# Designing a nanobody against a Bacillus glutaredoxin domain-containing protein

A helix proline, cradled by nonpolar nanobody side chains, marks this site on the target, a glutaredoxin domain-containing protein from Bacillus. All structures and binding effects here come from computation, not laboratory measurement.

Target sequence: MNLVMFKTVMCPKCAVISKFLRDQGVTFAVVDAEKQQKLVENFQIMSVPTTILLADDETEIARTTGVNPVELMELIHRLREGEMSNV

Starting nanobody: QVQLQESGGGLVQAGGSLRLSCVASGRISSSYTMVWFRQAPGKERKFVAAIKGSRTAYAESVKGRFTISRDNAKNTVHLQMNSLKPEDTAVYYCHSDDEGSPDDYWGKGTQVTVSS

Predicted structure:
């Protein structure tokens, strides 16, 4: 499982989420929603930041939009449970 | 449309307690995520605690010492801070994010100073 954050260049909320994820010790990928139109269309991104938990086959498990640490922590918990199950 | 006001900050000795409050002017629903952030001088704003409905989340550095709670009848969120450390010194900000709207809201902040 992997975390992906969709952002734009000018996105103060995205900076807040990036800091949050780094402080949790979580590795995540960043997608520029202005340059990656195929990914935006495929995942139906309607606003940024949008953070998505992906399965290993890149299908969506769950998402959260905006500055929502409760939901972000739930995504992180699921990511960490998946890593523990693979040990 | 929604204004947030923090209160309850102050100077306290290490090991002491403070209770912060964040009062919303205007209607907030239980679906709103209410968040406490803090910012020490020269540092980036850091997550402290959040509540959405009955669900809560805490930064690891405050887990077990801080408790977030919500009084929906009074449009108020509280942060009970126990066993305070000098590292907790910061301006504490209240934040509201409405998942059904692009808008979010920030308070002006309240200073917490923990002396050694």
């Amino acid at each position: 499982m992997n975390l992906v954050m969709f952002k734009t260049v000018m996105c103060p909320k995205c900076a807040v989420i990036s800091k949050f994820l780094r402080d949790q010790g979580v590795t995540f990928a960043v997608v520029d929603a202005e340059k990656q139109q195929k990914l935006v269309e495929n995942f139906q991104i309607m606003s940024v930041p949008t953070t998505i938990l992906l399965a290993d086959d890149e299908t969506e498990i769950a998402r959260t939009t905006g500055v929502n640490p409760v939901e972000l922590m739930e995504l992180i918990h699921r990511l960490r449970e998946g890593e523990m199950s693979n040990v | 449309q929604v204004q947030l006001q923090e209160s309850g900050g102050g100077l306290v000795q290490a090991g002491g307690s403070l209770r912060l409050s964040c009062v919303a002017s205007g209607r907030i629903s239980s679906s709103y995520t209410m968040v406490w952030f803090r910012q020490a001088p020269g540092k980036e704003r850091k997550f402290v605690a959040a509540i959405k409905g009955s669900r809560t989340a805490y930064a690891e550095s405050v887990k077990g010492r801080f408790t977030i709670s919500r009084d929906n009848a009074k449009n108020t969120v509280h942060l009970q801070m126990n066993s305070l450390k000098p590292e907790d010194t910061a301006v504490y900000y209240c934040h509201s994010d409405d998942e059904g709207s692009p808008d979010d809201y920030w308070g002006k902040g309240t200073q917490v100073t923990v002396s050694s």

Numbering runs sequentially along each chain, without an antibody scheme. The proline, target Pro69, meets binder Val35, Phe47 and Ala50. The binder's CDR2 loop faces target Val70, Glu71 and Glu74, while CDR3 reaches target Lys13 and Val67. Each candidate carries binder mutations made on the reference, the best design so far, and is compared with it.

## 1. Lys52→Gln

Lys52 in CDR2 forms a salt bridge with target Glu71. With glutamine, predicted binding is about unchanged, and the reference stays. Gln52 rests against target Val70, which may offset the lost charge pair.

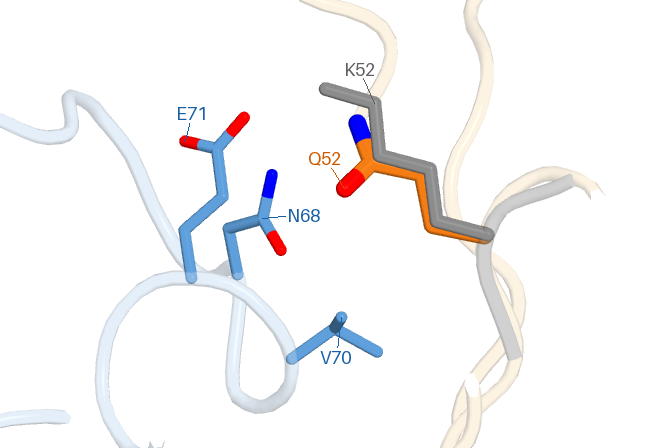
Lys52→Gln, with the old side chain gray, the new one orange, and target Asn68, Val70 and Glu71 blue. These views use one predicted model apiece and draw its polar contacts as dashes; the text counts only contacts that most of the models share.

## 2. Lys52→Ala + Pro102→Thr

Lys52 pairs with target Glu71, and Pro102 in CDR3 grazes target Lys13. The candidate is a much poorer predicted binder. It has no reliable modelled placement, and the two mutations' effects cannot be separated.

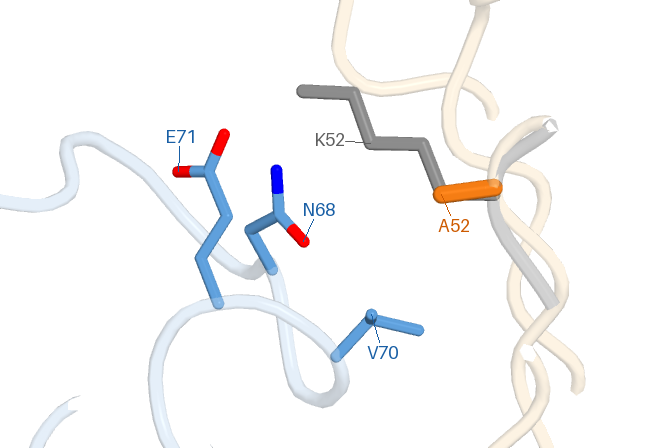
Lys52→Ala beside target Asn68, Val70 and Glu71.

## 3. Ala50→Thr

Ala50 in CDR2 lies against target Pro69. Threonine makes a far poorer predicted binder. No dependable complex emerges, but a branched side chain plausibly crowds a space suited to a methyl group.

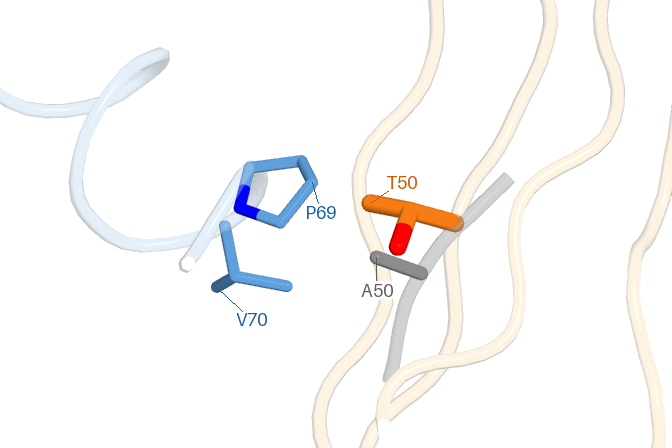
Ala50→Thr with target Pro69 and Val70.

## 4. Ala57→Ser

Ala57 in CDR2 touches target Val70. The serine version is a poorer predicted binder. The contact persists, so the cost may come from placing a hydroxyl against a nonpolar surface.

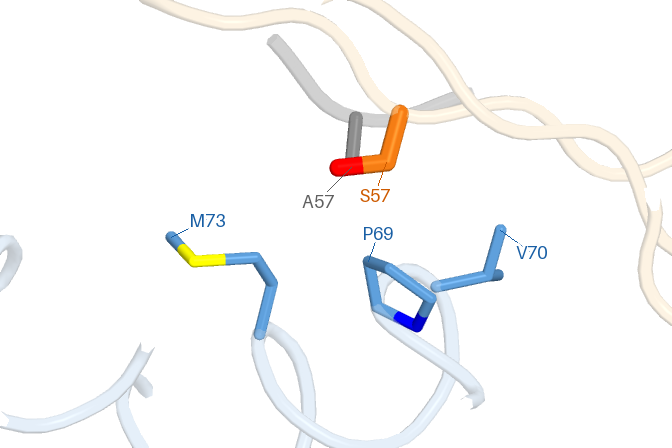
Ala57→Ser near target Pro69, Val70 and Met73.

## 5. Asp103→Tyr

Asp103 in CDR3 only brushes target Lys13. This candidate is a better predicted binder and becomes the reference. Tyr103 touches the lysine just as lightly, so contacts do not explain the gain.

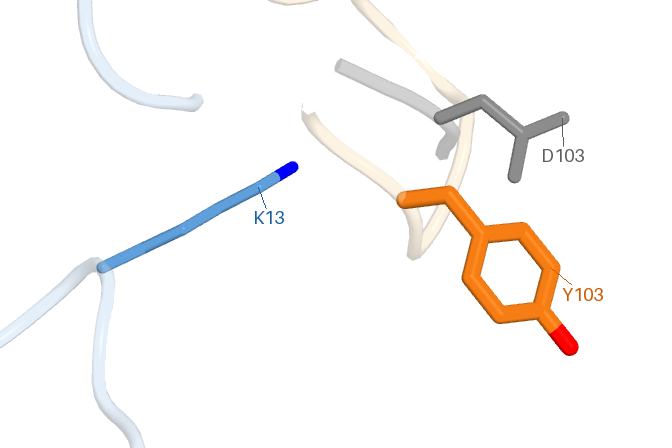
Asp103→Tyr beside target Lys13.

## 6. Ala50→Tyr + His95→Tyr

Ala50 meets target Pro69, and His95 in CDR3 meets target Val67. The result is a much poorer predicted binder. Its position on the target is uncertain. Crowding at 50 would fit candidate 3, though either tyrosine could be responsible.

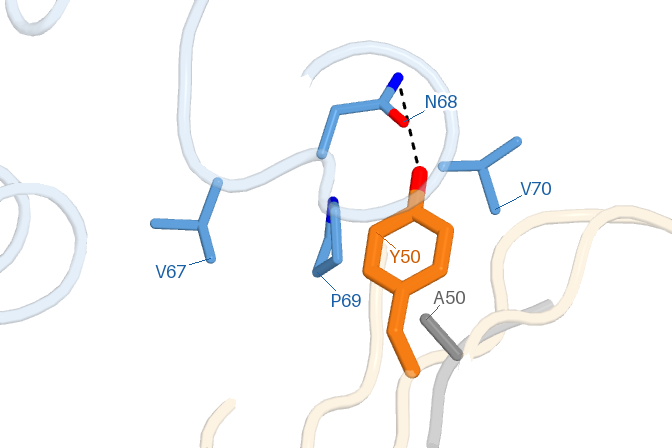
Ala50→Tyr with target Val67, Asn68, Pro69 and Val70.

## 7. Pro102→Asp + Tyr103→Leu

Both original residues skim target Lys13. Together the mutations give a poorer predicted binder. Asp102 lightly touches target Lys13 and Val48, and Leu103 makes a backbone hydrogen bond to that lysine. Losing proline's rigidity may outweigh the bond, but neither mutation is isolated.

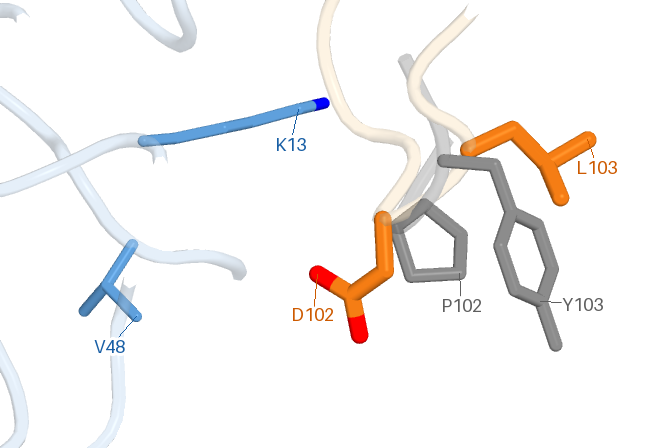
Pro102→Asp + Tyr103→Leu near target Lys13 and Val48.

## 8. Lys52→Arg + Asp104→Gln

Lys52 bridges to target Glu71, while Asp104 in CDR3 leans on target Lys13. The pair yields a better predicted binder, and both mutations carry forward. The new residues keep those contacts. Elsewhere, binder Thr33 loses its hydrogen bond to target Asn68, and target Lys19 loses both its contact with binder Glu44 and its proximity to binder Lys46. Less repulsion between the lysines might help, but neither mutation can be credited alone.

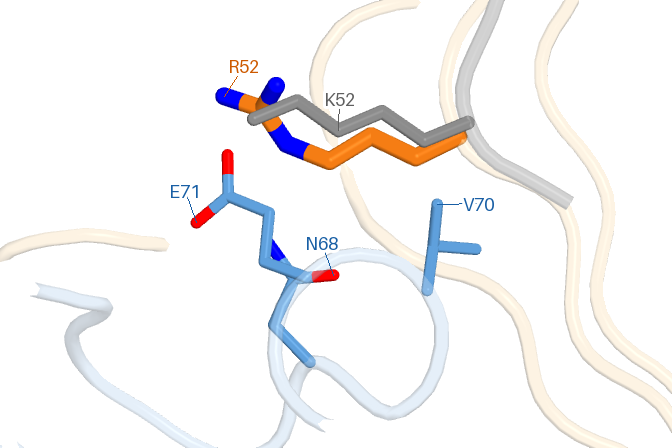
Lys52→Arg with target Asn68, Val70 and Glu71.

## 9. Tyr103→Val

In the current reference, Tyr103 makes a backbone hydrogen bond to target Lys13. Valine gives a comparable predicted binder, and tyrosine stays. The bond survives, suggesting that the aromatic ring is dispensable.

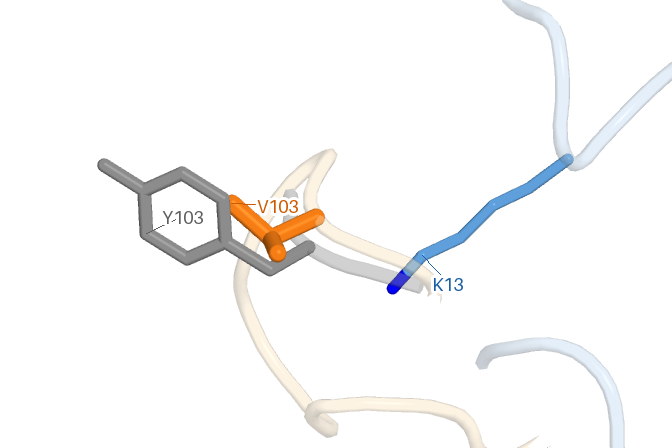
Tyr103→Val beside target Lys13.

## 10. Arg55→Tyr

Arg55 in CDR2 lies along target Val70 and forms a salt bridge with target Glu74. The candidate is a far poorer predicted binder, with no trustworthy bound arrangement. Tyrosine probably cannot replace arginine's flexible reach and positive charge beside this acidic helix.

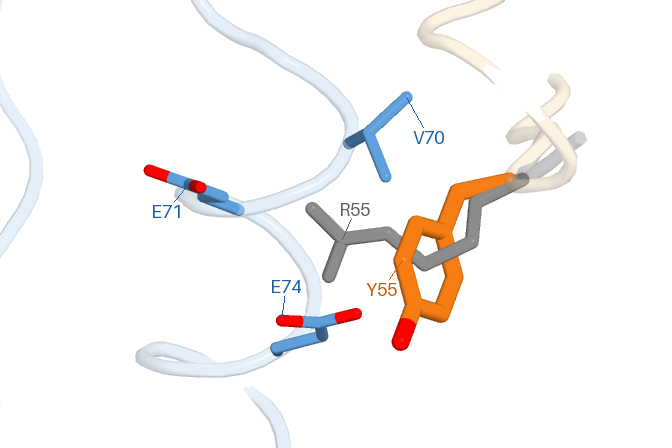
Arg55→Tyr laid onto the earlier design's pose, with target Val70, Glu71 and Glu74.

## 11. Ser101→Thr

Ser101 in CDR3 hydrogen-bonds through its backbone to target Lys13. Threonine produces a better predicted binder, the new reference. That bond holds, binder Thr33 and Glu44 recover their lost interactions, and binder Arg52 now also touches target Val70. The added methyl may act indirectly, by shaping the loop.

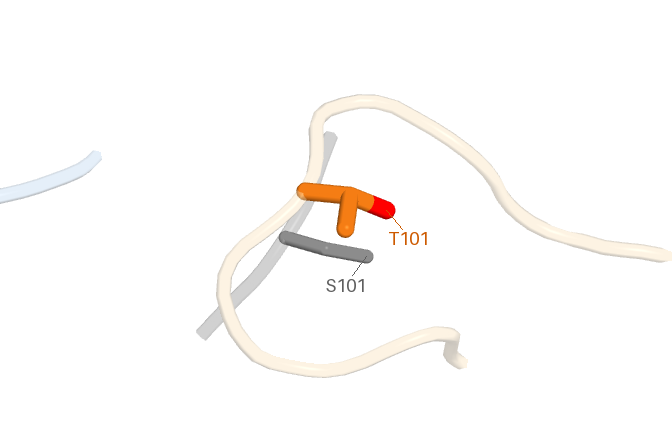
Ser101→Thr, with no target residue close enough to draw.

## 12. Asp98→Tyr

Asp98 in CDR3 also has a backbone hydrogen bond to target Lys13. This candidate is a poorer predicted binder. Tyr98 keeps the bond, and binder Lys46 gains a salt bridge with target Asp23. However, the binder's Thr33 hydrogen bond and Glu44 contact disappear, suggesting a shift in how it sits.

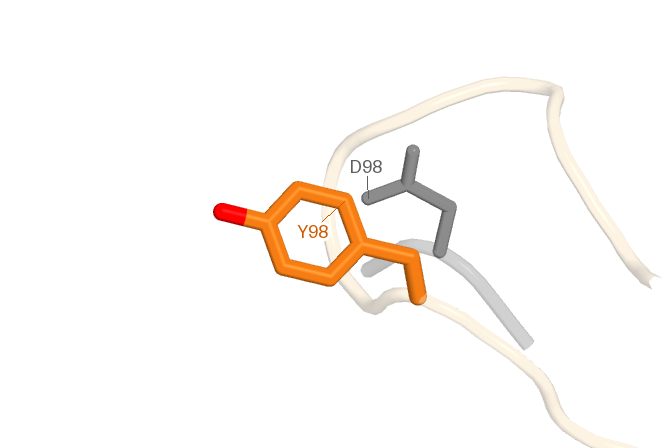
Asp98→Tyr, with no target residue within drawing range.

## 13. Arg52→Gln + Asp98→Glu

Arg52 engages target Val70 and Glu71, and the Asp98 backbone bonds to target Lys13. Predicted binding is about level, so the reference stands. Gln52 keeps only the valine contact, Glu98 keeps its bond, and binder Lys46 pairs with target Asp23. The salt bridge at 52 again seems optional, though compensation is possible.

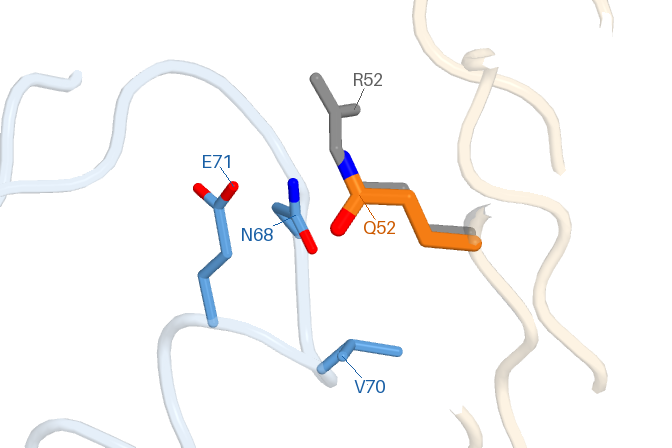
Arg52→Gln near target Asn68, Val70 and Glu71.

## 14. His95→Leu + Pro102→Trp

His95 rests on target Val67, and Pro102 just reaches target Lys13. A much poorer predicted binder results. Trp102 settles against target Val48, but Leu95 hardly meets target Val67. Binder Thr33 leaves target Asn68, and binder Arg52 leaves target Val70. The new contact apparently fails to repay these losses, which either mutation could cause.

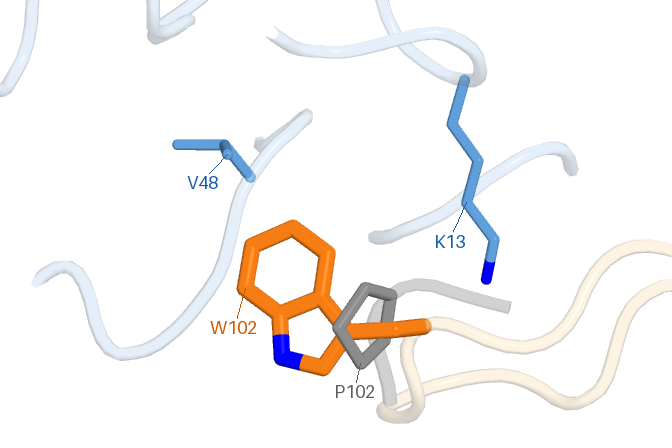
Pro102→Trp with target Lys13 and Val48.

## 15. Thr101→Trp

Thr101 bonds to target Lys13 through its backbone. With tryptophan, the design is a far poorer predicted binder and cannot be placed reliably. Since serine and threonine both fit, bulk is the likely problem.

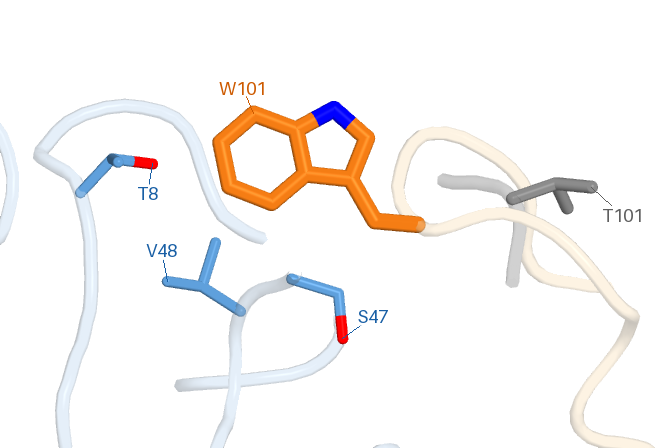
Thr101→Trp near target Thr8, Ser47 and Val48.

## 16. Pro102→Phe

Pro102 makes glancing contact with target Lys13. Replacing it alone gives a poorer predicted binder. Phe102 makes similarly faint contact, so proline's value may lie in constraining the loop, consistent with the earlier candidates that replace it.

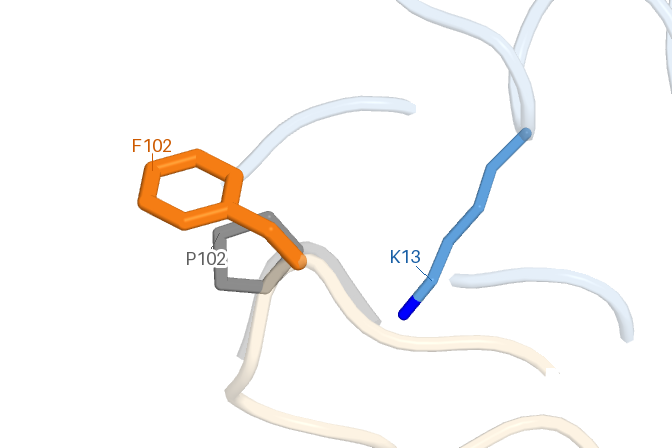
Pro102→Phe beside target Lys13.

## 17. Arg52→Gln + Gly53→Arg

Arg52 contacts target Val70 and Glu71, while its neighbor Gly53 has no stable target partner. The candidate is a similar predicted binder and is not carried forward. Gln52 touches the valine and hydrogen-bonds to the glutamate, perhaps standing in for the salt bridge. Arg53 finds no lasting contact.

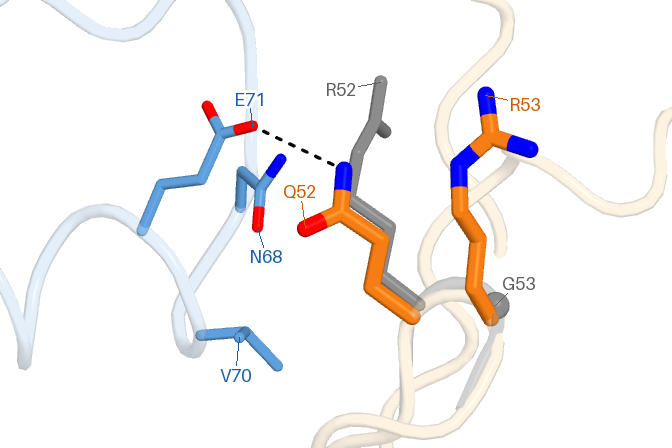
Arg52→Gln + Gly53→Arg with target Asn68, Val70 and Glu71.

## The final design and what the target favors

Candidate 11 is the best overall and a far better predicted binder than the start, with a confidently modelled interface. It carries Lys52→Arg + Ser101→Thr + Asp103→Tyr + Asp104→Gln.

Final sequence: QVQLQESGGGLVQAGGSLRLSCVASGRISSSYTMVWFRQAPGKERKFVAAIRGSRTAYAESVKGRFTISRDNAKNTVHLQMNSLKPEDTAVYYCHSDDEGTPYQYWGKGTQVTVSS

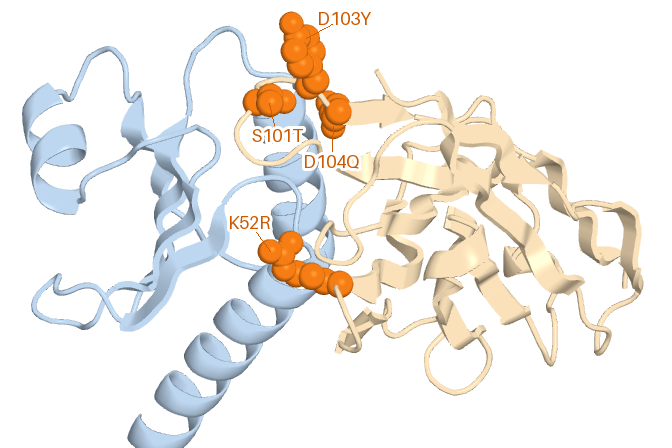
The final complex, with the target pale blue, the binder pale orange and side chains that differ from the start as orange spheres.

The predictions favor small nonpolar residues at binder positions 50 and 57, against target Pro69, Val70 and Met73. They also favor arginine at 55, which pairs with target Glu71 and Glu74 in the final model. Position 52 accepts lysine, arginine or glutamine. The binder's framework residues Phe37 and Phe47 cover target Val16 and Phe20, respectively, though neither position is varied.

In CDR3, His95 and Asp97 hold target Val67. Target Lys13 forms a salt bridge with binder Asp97 and hydrogen bonds with the binder backbone at 98, 101 and 103. Loop shape therefore appears important, with threonine favored at 101, proline at 102, and tyrosine or valine at 103. The predictions argue against enlarging position 50, adding a hydroxyl at 57, putting aromatic residues at 55, 98 or 101, and replacing Pro102.